# Mutating a nanobody against a Lacal_2735 family protein

The binder covers a helical surface where tyrosine, phenylalanine, methionine and leucine side chains lie among charged and polar ones. This surface belongs to the target, a Lacal_2735 family protein from Flavobacteriia. All structures and binding effects here come from computation rather than measurement.

Target sequence: MSRINQLQRYREHLEERYRKLVERANDYKYEDECKSDRSAFKAMRILEKLNKVRYLDKDFSNTTM

Starting nanobody: QVQLQESGGGLVQAGGSLRLSCAAAGRGFSINAMGWFRQAPGKEREFVGTMTWGRGSTYYADSVKGRFIISRDNAKNTVYLQMNSLKPEDTAVYYCAAIYFDTSTGEIDYYWGQGTQVTVSS

The two are predicted to dock like this:
């Protein structure tokens, strides 16, 4: 289904953003702890969005039955 | 490989308190943050709060601010969630999540715990 492909592309985008944020958190860990912590927090919020994509996919599949 | 073990869930009366814990087990990893999410039946998993591993900054969802407190034990890679003034609306499966960076390979990942049930009765 094309909607499943759209969700997979969005998930991949979120995963790439997640990796970038974690990388930044580690880059600043000893140089700017505030930036490091903020980046780690943002990465944690990406996990919420990743889980939301999975939840919406399940809900959509159930309603199309 | 990181494994997360939650504990401390259970049944409690409204207005009561519970303390959850989540320990990260394994080796070859560096934790950047650990946090808590919750999922009520038929709802999407929602953010509750997190503690960063740098200077220990905490961030909370608006729905739990002032009632929930996150703390950590650095030596054990463990985060705690102290839940006070509990309401029936707090009933959910609570999941721990960890943000992880492998210092030797540069691999970046995240892990979810298995979840622990919290039930708040009126």
């Amino acid at each position: 289904m094309s909607r499943i492909n759209q969700l997979q592309r969005y998930r991949e985008h979120l995963e790439e953003r997640y990796r970038k944020l974690v990388e930044r958190a580690n880059d600043y860990k000893y140089e700017d702890e505030c930036k490091s912590d903020r980046s780690a927090f943002k990465a944690m919020r990406i996990l919420e969005k990743l889980n939301k994509v999975r939840y919406l996919d399940k809900d959509f599949s159930n309603t199309t039955m | 490989q990181v494994q997360l073990q939650e504990s401390g869930g259970g049944l409690v009366q409204a207005g009561g308190s519970l303390r959850l814990s989540c320990a990260a087990a394994g080796r070859g990893f560096s934790i950047n943050a650990m946090g808590w999410f919750r999922q009520a039946p038929g709802k999407e998993r929602e953010f509750v709060g997190t503690m960063t591993w740098g200077r220990g900054s905490t961030y909370y969802a608006d729905s739990v601010k002032g009632r929930f407190i996150i703390s950590r034990d650095n030596a054990k890679n463990t985060v705690y969630l102290q839940m006070n003034s509990l309401k029936p609306e707090d009933t959910a499966v609570y999941y721990c999540a960890a943000i992880y960076f492998d210092t030797s390979t540069g691999e970046i990942d995240y892990y979810w715990g298995q979840g622990t049930q919290v039930t708040v009765s009126s």

Numbering is sequential along each chain, not an antibody scheme, and residues are the binder's unless assigned to the target. Each variant is made from and compared with the baseline, the best design so far.

## N32M, T52N and I108R

Asn32 in CDR1 hydrogen-bonds to target Asn26, and Thr52 in CDR2 to target Asp37. Ile108 in CDR3 rests against target Tyr18, Arg19, Val22 and Glu23. The resulting binder is predicted to be far looser than the baseline. No reliable pose emerges, but lost hydrogen bonding may contribute.

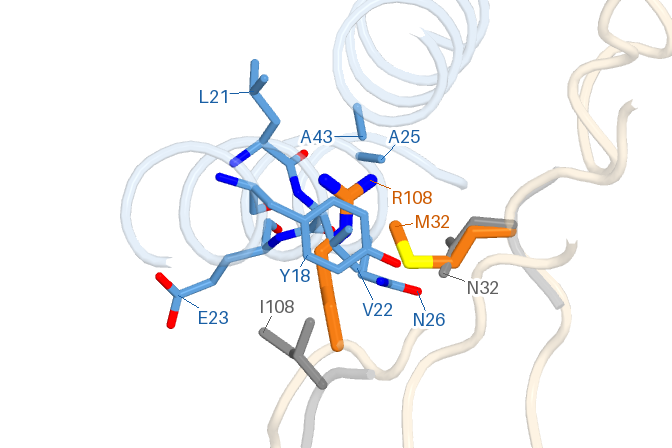
I108R and N32M are overlaid on the baseline pose, with old side chains gray, new ones orange, and target residues including Val22 and Asn26 blue. Each close-up shows one of several predicted models, with close polar atoms joined by dashes; the description keeps to bonds found in a majority of the models.

## G35V, T52D and I108L

Gly35 in CDR1 grazes target Met44, while Thr52 and Ile108 have the contacts just described. The modelled complex binds far less tightly, and its geometry is uncertain. Aspartate at position 52 could repel target Asp37.

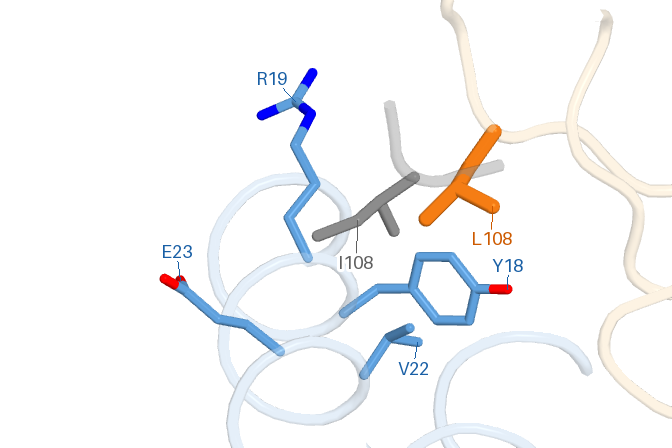
I108L appears with target Tyr18, Arg19, Val22 and Glu23.

## D102S and T103L

Neither Asp102 nor Thr103, both in CDR3, steadily touches the target. These mutations leave the predicted hold far looser, with no dependable pose. The contacts do not explain this.

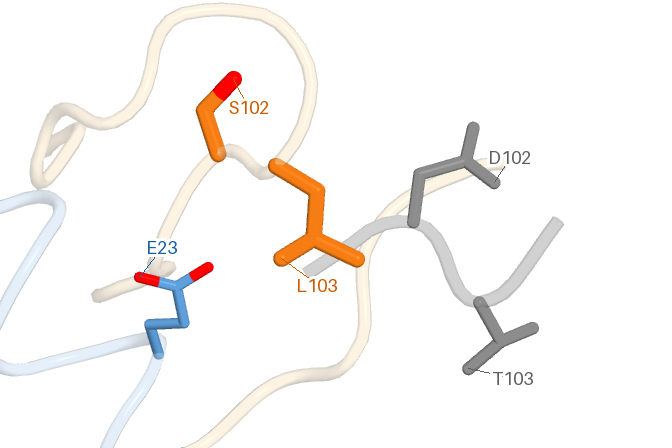
D102S and T103L are overlaid on the baseline pose with target Glu23.

## G35P and S57Q

Gly35 lies by target Met44, and Ser57 in CDR2 hydrogen-bonds to target Asp37. On this prediction, the pair would make binding much weaker. The pose is unresolved; proline may distort the backbone, or glutamine may be too long for serine's place.

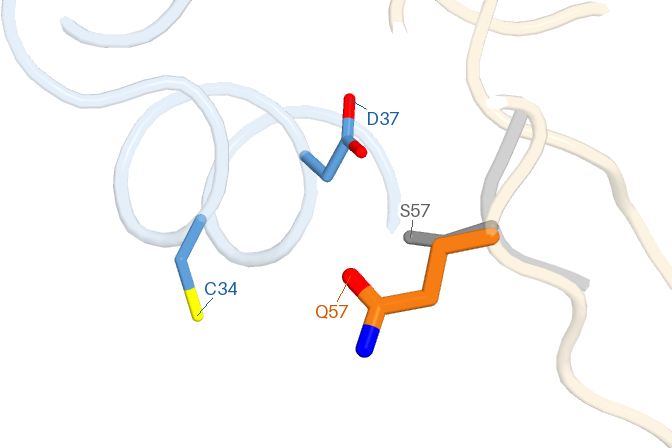
S57Q is overlaid on the baseline pose with target Cys34 and Asp37.

## M34F, I99F and Y110G

Met34 in CDR1 brushes target Met44. In CDR3, Ile99 nestles among target Tyr18, Val22, Ala43, Met44 and Leu47, and Tyr110 meets target Tyr18, Leu47 and Leu50. The mutations probably impair binding greatly, and no trustworthy pose is computed. A ring at position 99 may crowd this hydrophobic patch.

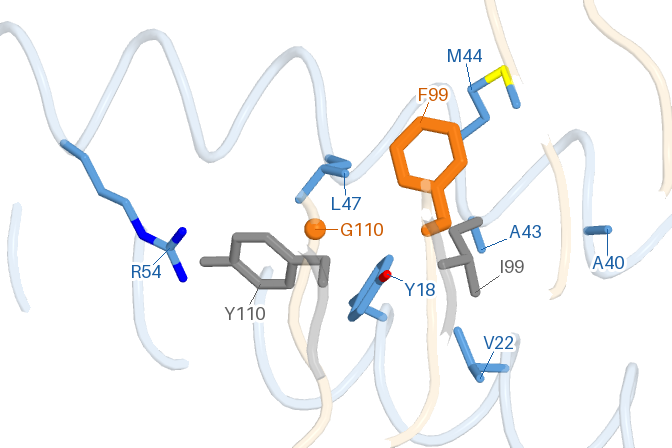
I99F and Y110G appear with target Tyr18, Met44 and Leu47.

## N32F and F101W

Asn32 bonds to target Asn26, while Phe101 in CDR3 covers target Val22 and Asn26. This variant is computed to be a far looser binder and cannot be placed reliably. Two enlarged side chains may compete for the same space.

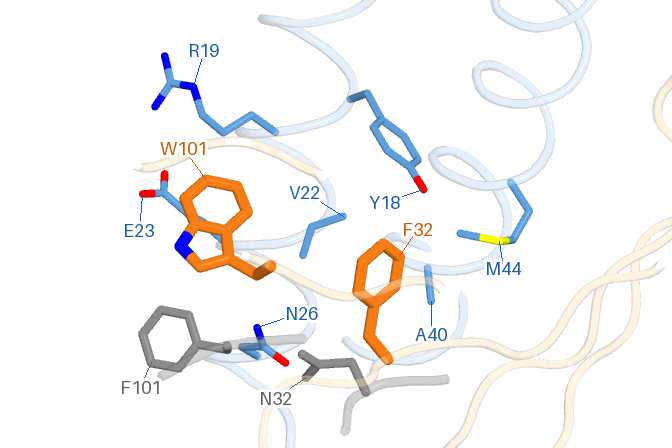
N32F and F101W appear with target Val22 and Asn26.

## Y59S, I99W and I108Q

Tyr59 in CDR2 lies against target Phe41, and both isoleucines touch target Tyr18 and Val22. The predicted complex binds much less tightly and has no settled pose. Serine may give up aromatic packing, and tryptophan may overfill position 99.

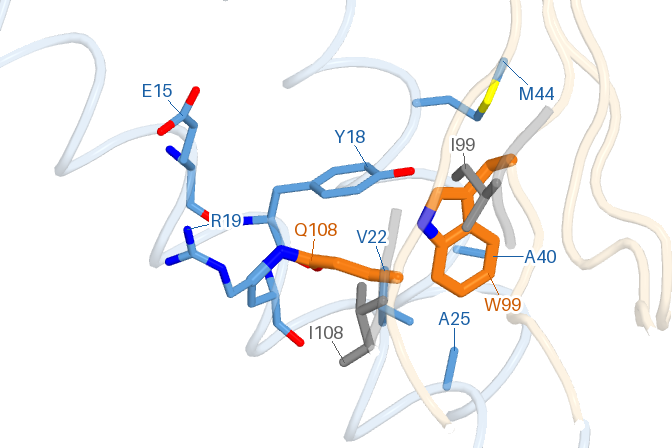
I99W and I108Q appear with target Tyr18, Val22 and Met44.

## G35I, T50L and I99F

Gly35, Thr50 and Ile99 all border target Met44, with Thr50 in CDR2 also touching target Phe41. Enlarging all three leaves the modelled hold far looser. With no reliable pose, crowding around that methionine is only an inference.

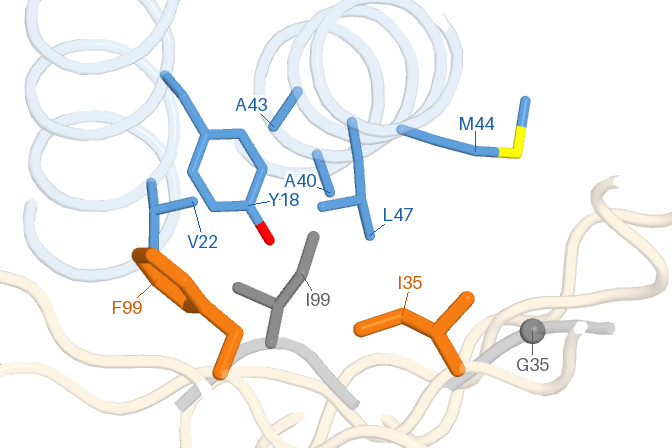
I99F and G35I appear with target Ala43, Met44 and Leu47.

## T52D, Y59N and Y110F

Thr52 bonds to target Asp37, Tyr59 meets target Phe41, and Tyr110 reaches target Tyr18, Leu47 and Leu50. On this prediction, the mutations would make binding far weaker. The pose is uncertain, and charge repulsion at position 52 is again a suspect.

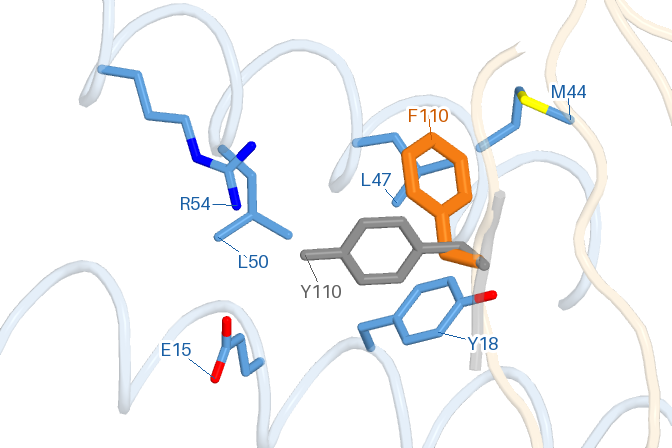
Y110F is overlaid on the baseline pose with target Tyr18, Leu47 and Leu50.

## I99V, D102S and I108H

Ile99 sits in the hydrophobic patch, Asp102 has no steady partner, and Ile108 lies along the helix bearing target Val22. The mutations are expected to improve binding, and this variant becomes the baseline.

Val99 keeps target Tyr18, Ala43 and Met44, while Ser102 and His108 make no lasting contact. Asn32 gains target Ala25, and framework Trp112 gains target Asn51. Hydrogen bonds from the Phe47 backbone to target Glu48 and from Ser57 to target Asp37 disappear. Valine, still branched and nonpolar but smaller, may let the surfaces settle together, though its effect is not isolated.

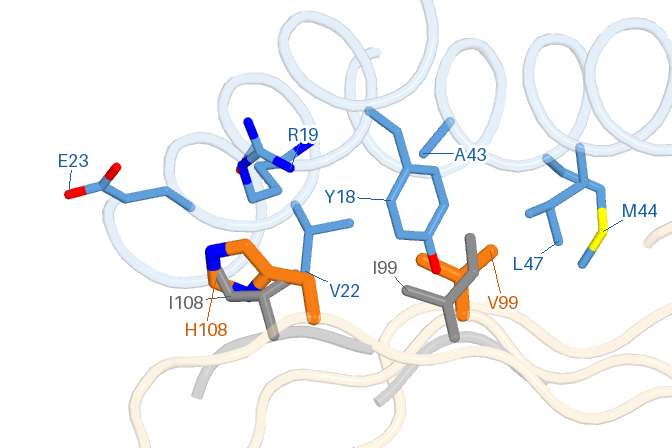
I99V and I108H appear with target Tyr18, Val22, Ala43 and Met44.

## A33L and F101Y

Ala33 in CDR1 skims target Ala40 and Met44, and Phe101 covers target Val22 and Asn26. The resulting binder is predicted to be much looser, without a dependable pose. Leucine may not fit in alanine's space.

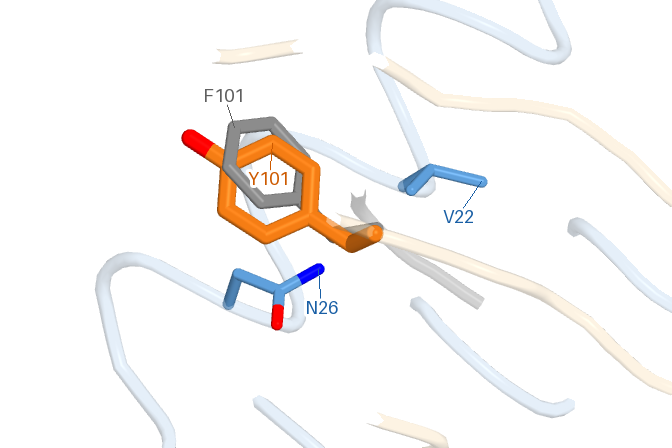
F101Y appears with target Val22 and Asn26.

## F101R, T103L and Y110H

Phe101 touches target Val22 and Asn26, Thr103 has no steady partner, and Tyr110 now rests on target Leu47. The modelled complex binds more tightly, so all three mutations join the baseline.

Arg101 lies against target Asn26, while Leu103 and His110 make no steady contact. Asn32, the Phe47 backbone and Ser57 regain hydrogen bonds to target Asn26, Glu48 and Asp37, respectively, which may explain the gain. The baseline now carries both D102S and T103L, which fared badly in the starting design, so their effect appears to depend on context.

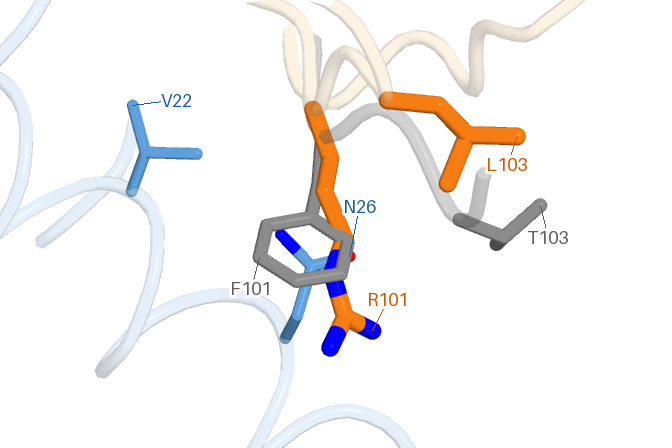
F101R and T103L appear with target Val22 and Asn26.

## N32L, V99M and D109S

Asn32 bonds to target Asn26, Val99 occupies the hydrophobic patch, and Asp109 in CDR3 forms a salt bridge with target Arg54. The mutations leave the predicted hold far looser.

Leu32 only grazes target Val22, Met99 adds target Leu47, and Ser109 makes a backbone hydrogen bond with target Tyr18. Tyr111 loses target Tyr18 and Leu47. The new contacts apparently cannot repay the lost packing and polar pairings.

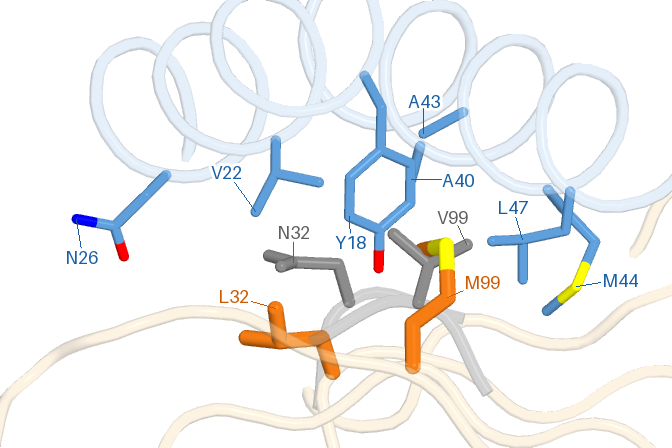
V99M and N32L appear with target Val22, Asn26, Met44 and Leu47.

## N32H and Y59F

Asn32 bonds to target Asn26, and Tyr59 meets target Phe41. On this prediction, the pair would make binding about the same, so the baseline stays.

His32 rests against target Ala25 and Asn26, and Phe59 keeps target Phe41, although Ser57 loses its bond to target Asp37. Packing may substitute for hydrogen bonding at position 32, and the tyrosine hydroxyl seems dispensable.

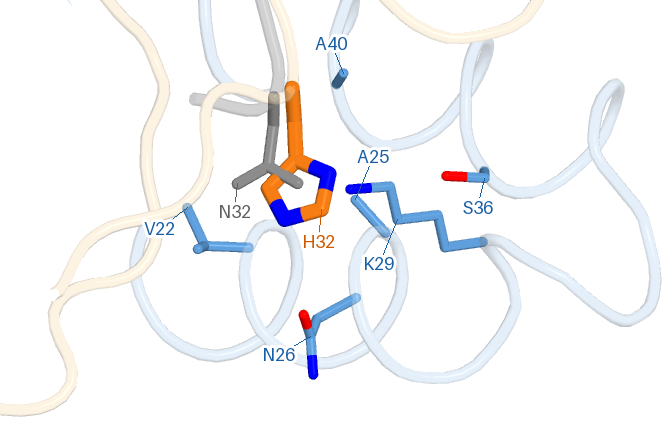
N32H appears with target Ala25, Asn26 and Lys29.

## N32Q, T50L and Y59M

Asn32 pairs with target Asn26, while Thr50 and Tyr59 both touch target Phe41. These mutations are expected to impair binding greatly.

Gln32 hydrogen-bonds to target Lys29, and Leu50 and Met59 keep their predecessors' partners. However, Phe47 loses its backbone bond to target Glu48, and Asp109 its bridge to target Arg54. The new shapes may shift the whole binder.

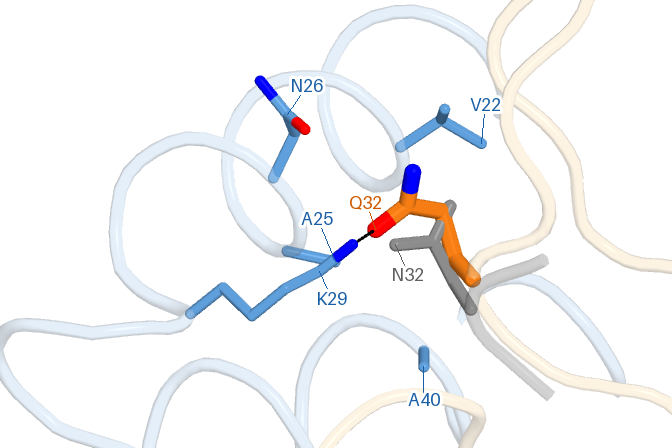
N32Q appears with target Asn26 and Lys29.

## M34F and V99G

Met34 brushes target Met44, and Val99 touches target Tyr18, Ala43 and Met44. The variant is computed to be a far looser binder, with no reliable pose. Glycine may leave a cavity, though M34F could also be responsible.

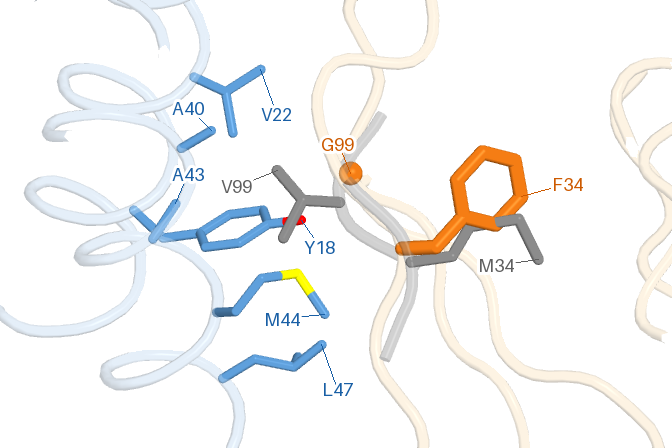
V99G and M34F appear with target Tyr18, Ala43 and Met44.

## G54A and Y59W

In CDR2, Gly54 just reaches target Asp37, and Tyr59 lies against target Phe41. The predicted complex binds more tightly, making this variant the baseline.

Ala54 touches target Glu33, and Trp59 spans target Asp37, Arg38 and Phe41. Ala54 and Ser57 gain backbone hydrogen bonds to target Asp37, while Phe47 loses its bond to target Glu48. The broader ring may bury more surface, and alanine may steady the loop.

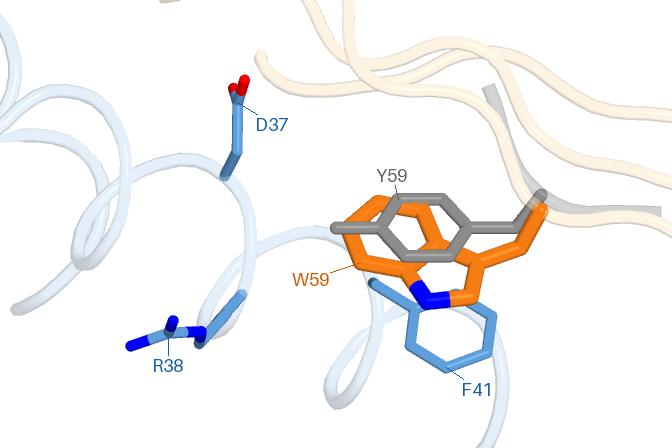
Y59W appears with target Asp37, Arg38 and Phe41.

## A97P and Y100F

In CDR3, Ala97 touches target Met44, and Tyr100 makes a backbone hydrogen bond with target Tyr18. The mutations leave the modelled hold looser.

Pro97 keeps target Met44, but Phe100 only skims target Tyr18 and Val22. The Ser57 backbone bond and Asp109 salt bridge also go, perhaps because proline reshapes the base of CDR3.

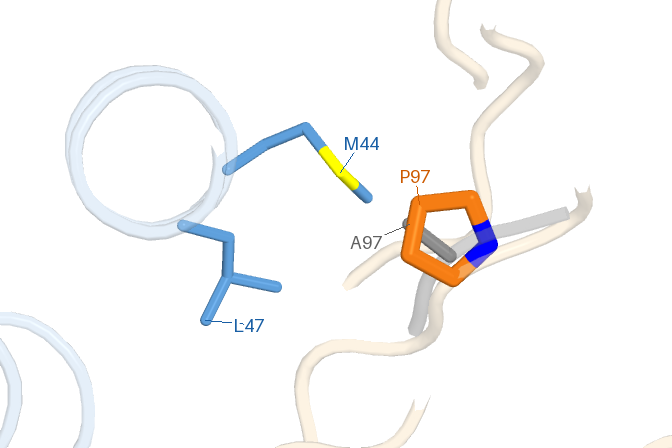
A97P appears with target Met44 and Leu47.

## What this target wants

The best design carries G54A, Y59W, I99V, F101R, D102S, T103L, I108H and Y110H. It has a confidently modelled interface and is predicted to bind far better than the start.

Final sequence: QVQLQESGGGLVQAGGSLRLSCAAAGRGFSINAMGWFRQAPGKEREFVGTMTWARGSTWYADSVKGRFIISRDNAKNTVYLQMNSLKPEDTAVYYCAAVYRSLSTGEHDHYWGQGTQVTVSS

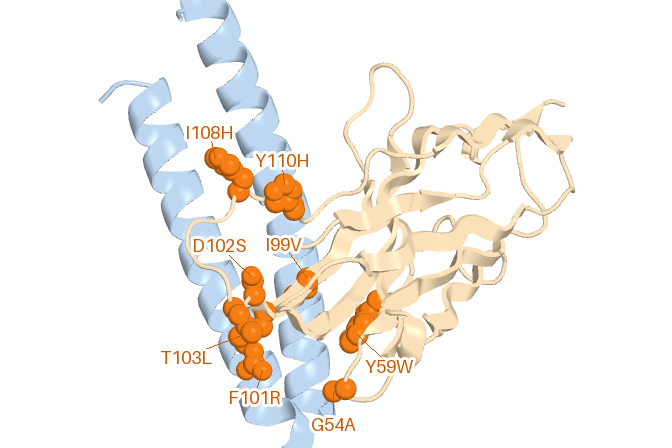
The final complex shows the target in pale blue, the binder in pale orange and the mutated side chains as orange spheres.

Because mutations came in groups, preferences at single positions are inferences. The predictions favor a compact hydrophobic residue at position 99 against target Tyr18, Ala43 and Met44, and a broad aromatic at 59 over target Phe41. Framework Phe37, Phe47 and Trp112, together with Tyr111, extend this nonpolar face.

Around it, they favor short polar side chains at 52 and 57 for target Asp37, alanine at 54, asparagine or perhaps histidine at 32 for target Asn26, and aspartate at 109 for target Arg54. Positions 101, 108 and 110 need not stay hydrophobic.

They disfavor variants with aspartate at 52, proline at 35 or 97, glycine or large residues at 99, or added bulk at 33, 34, 35 and 50, where the binder closes around target Met44.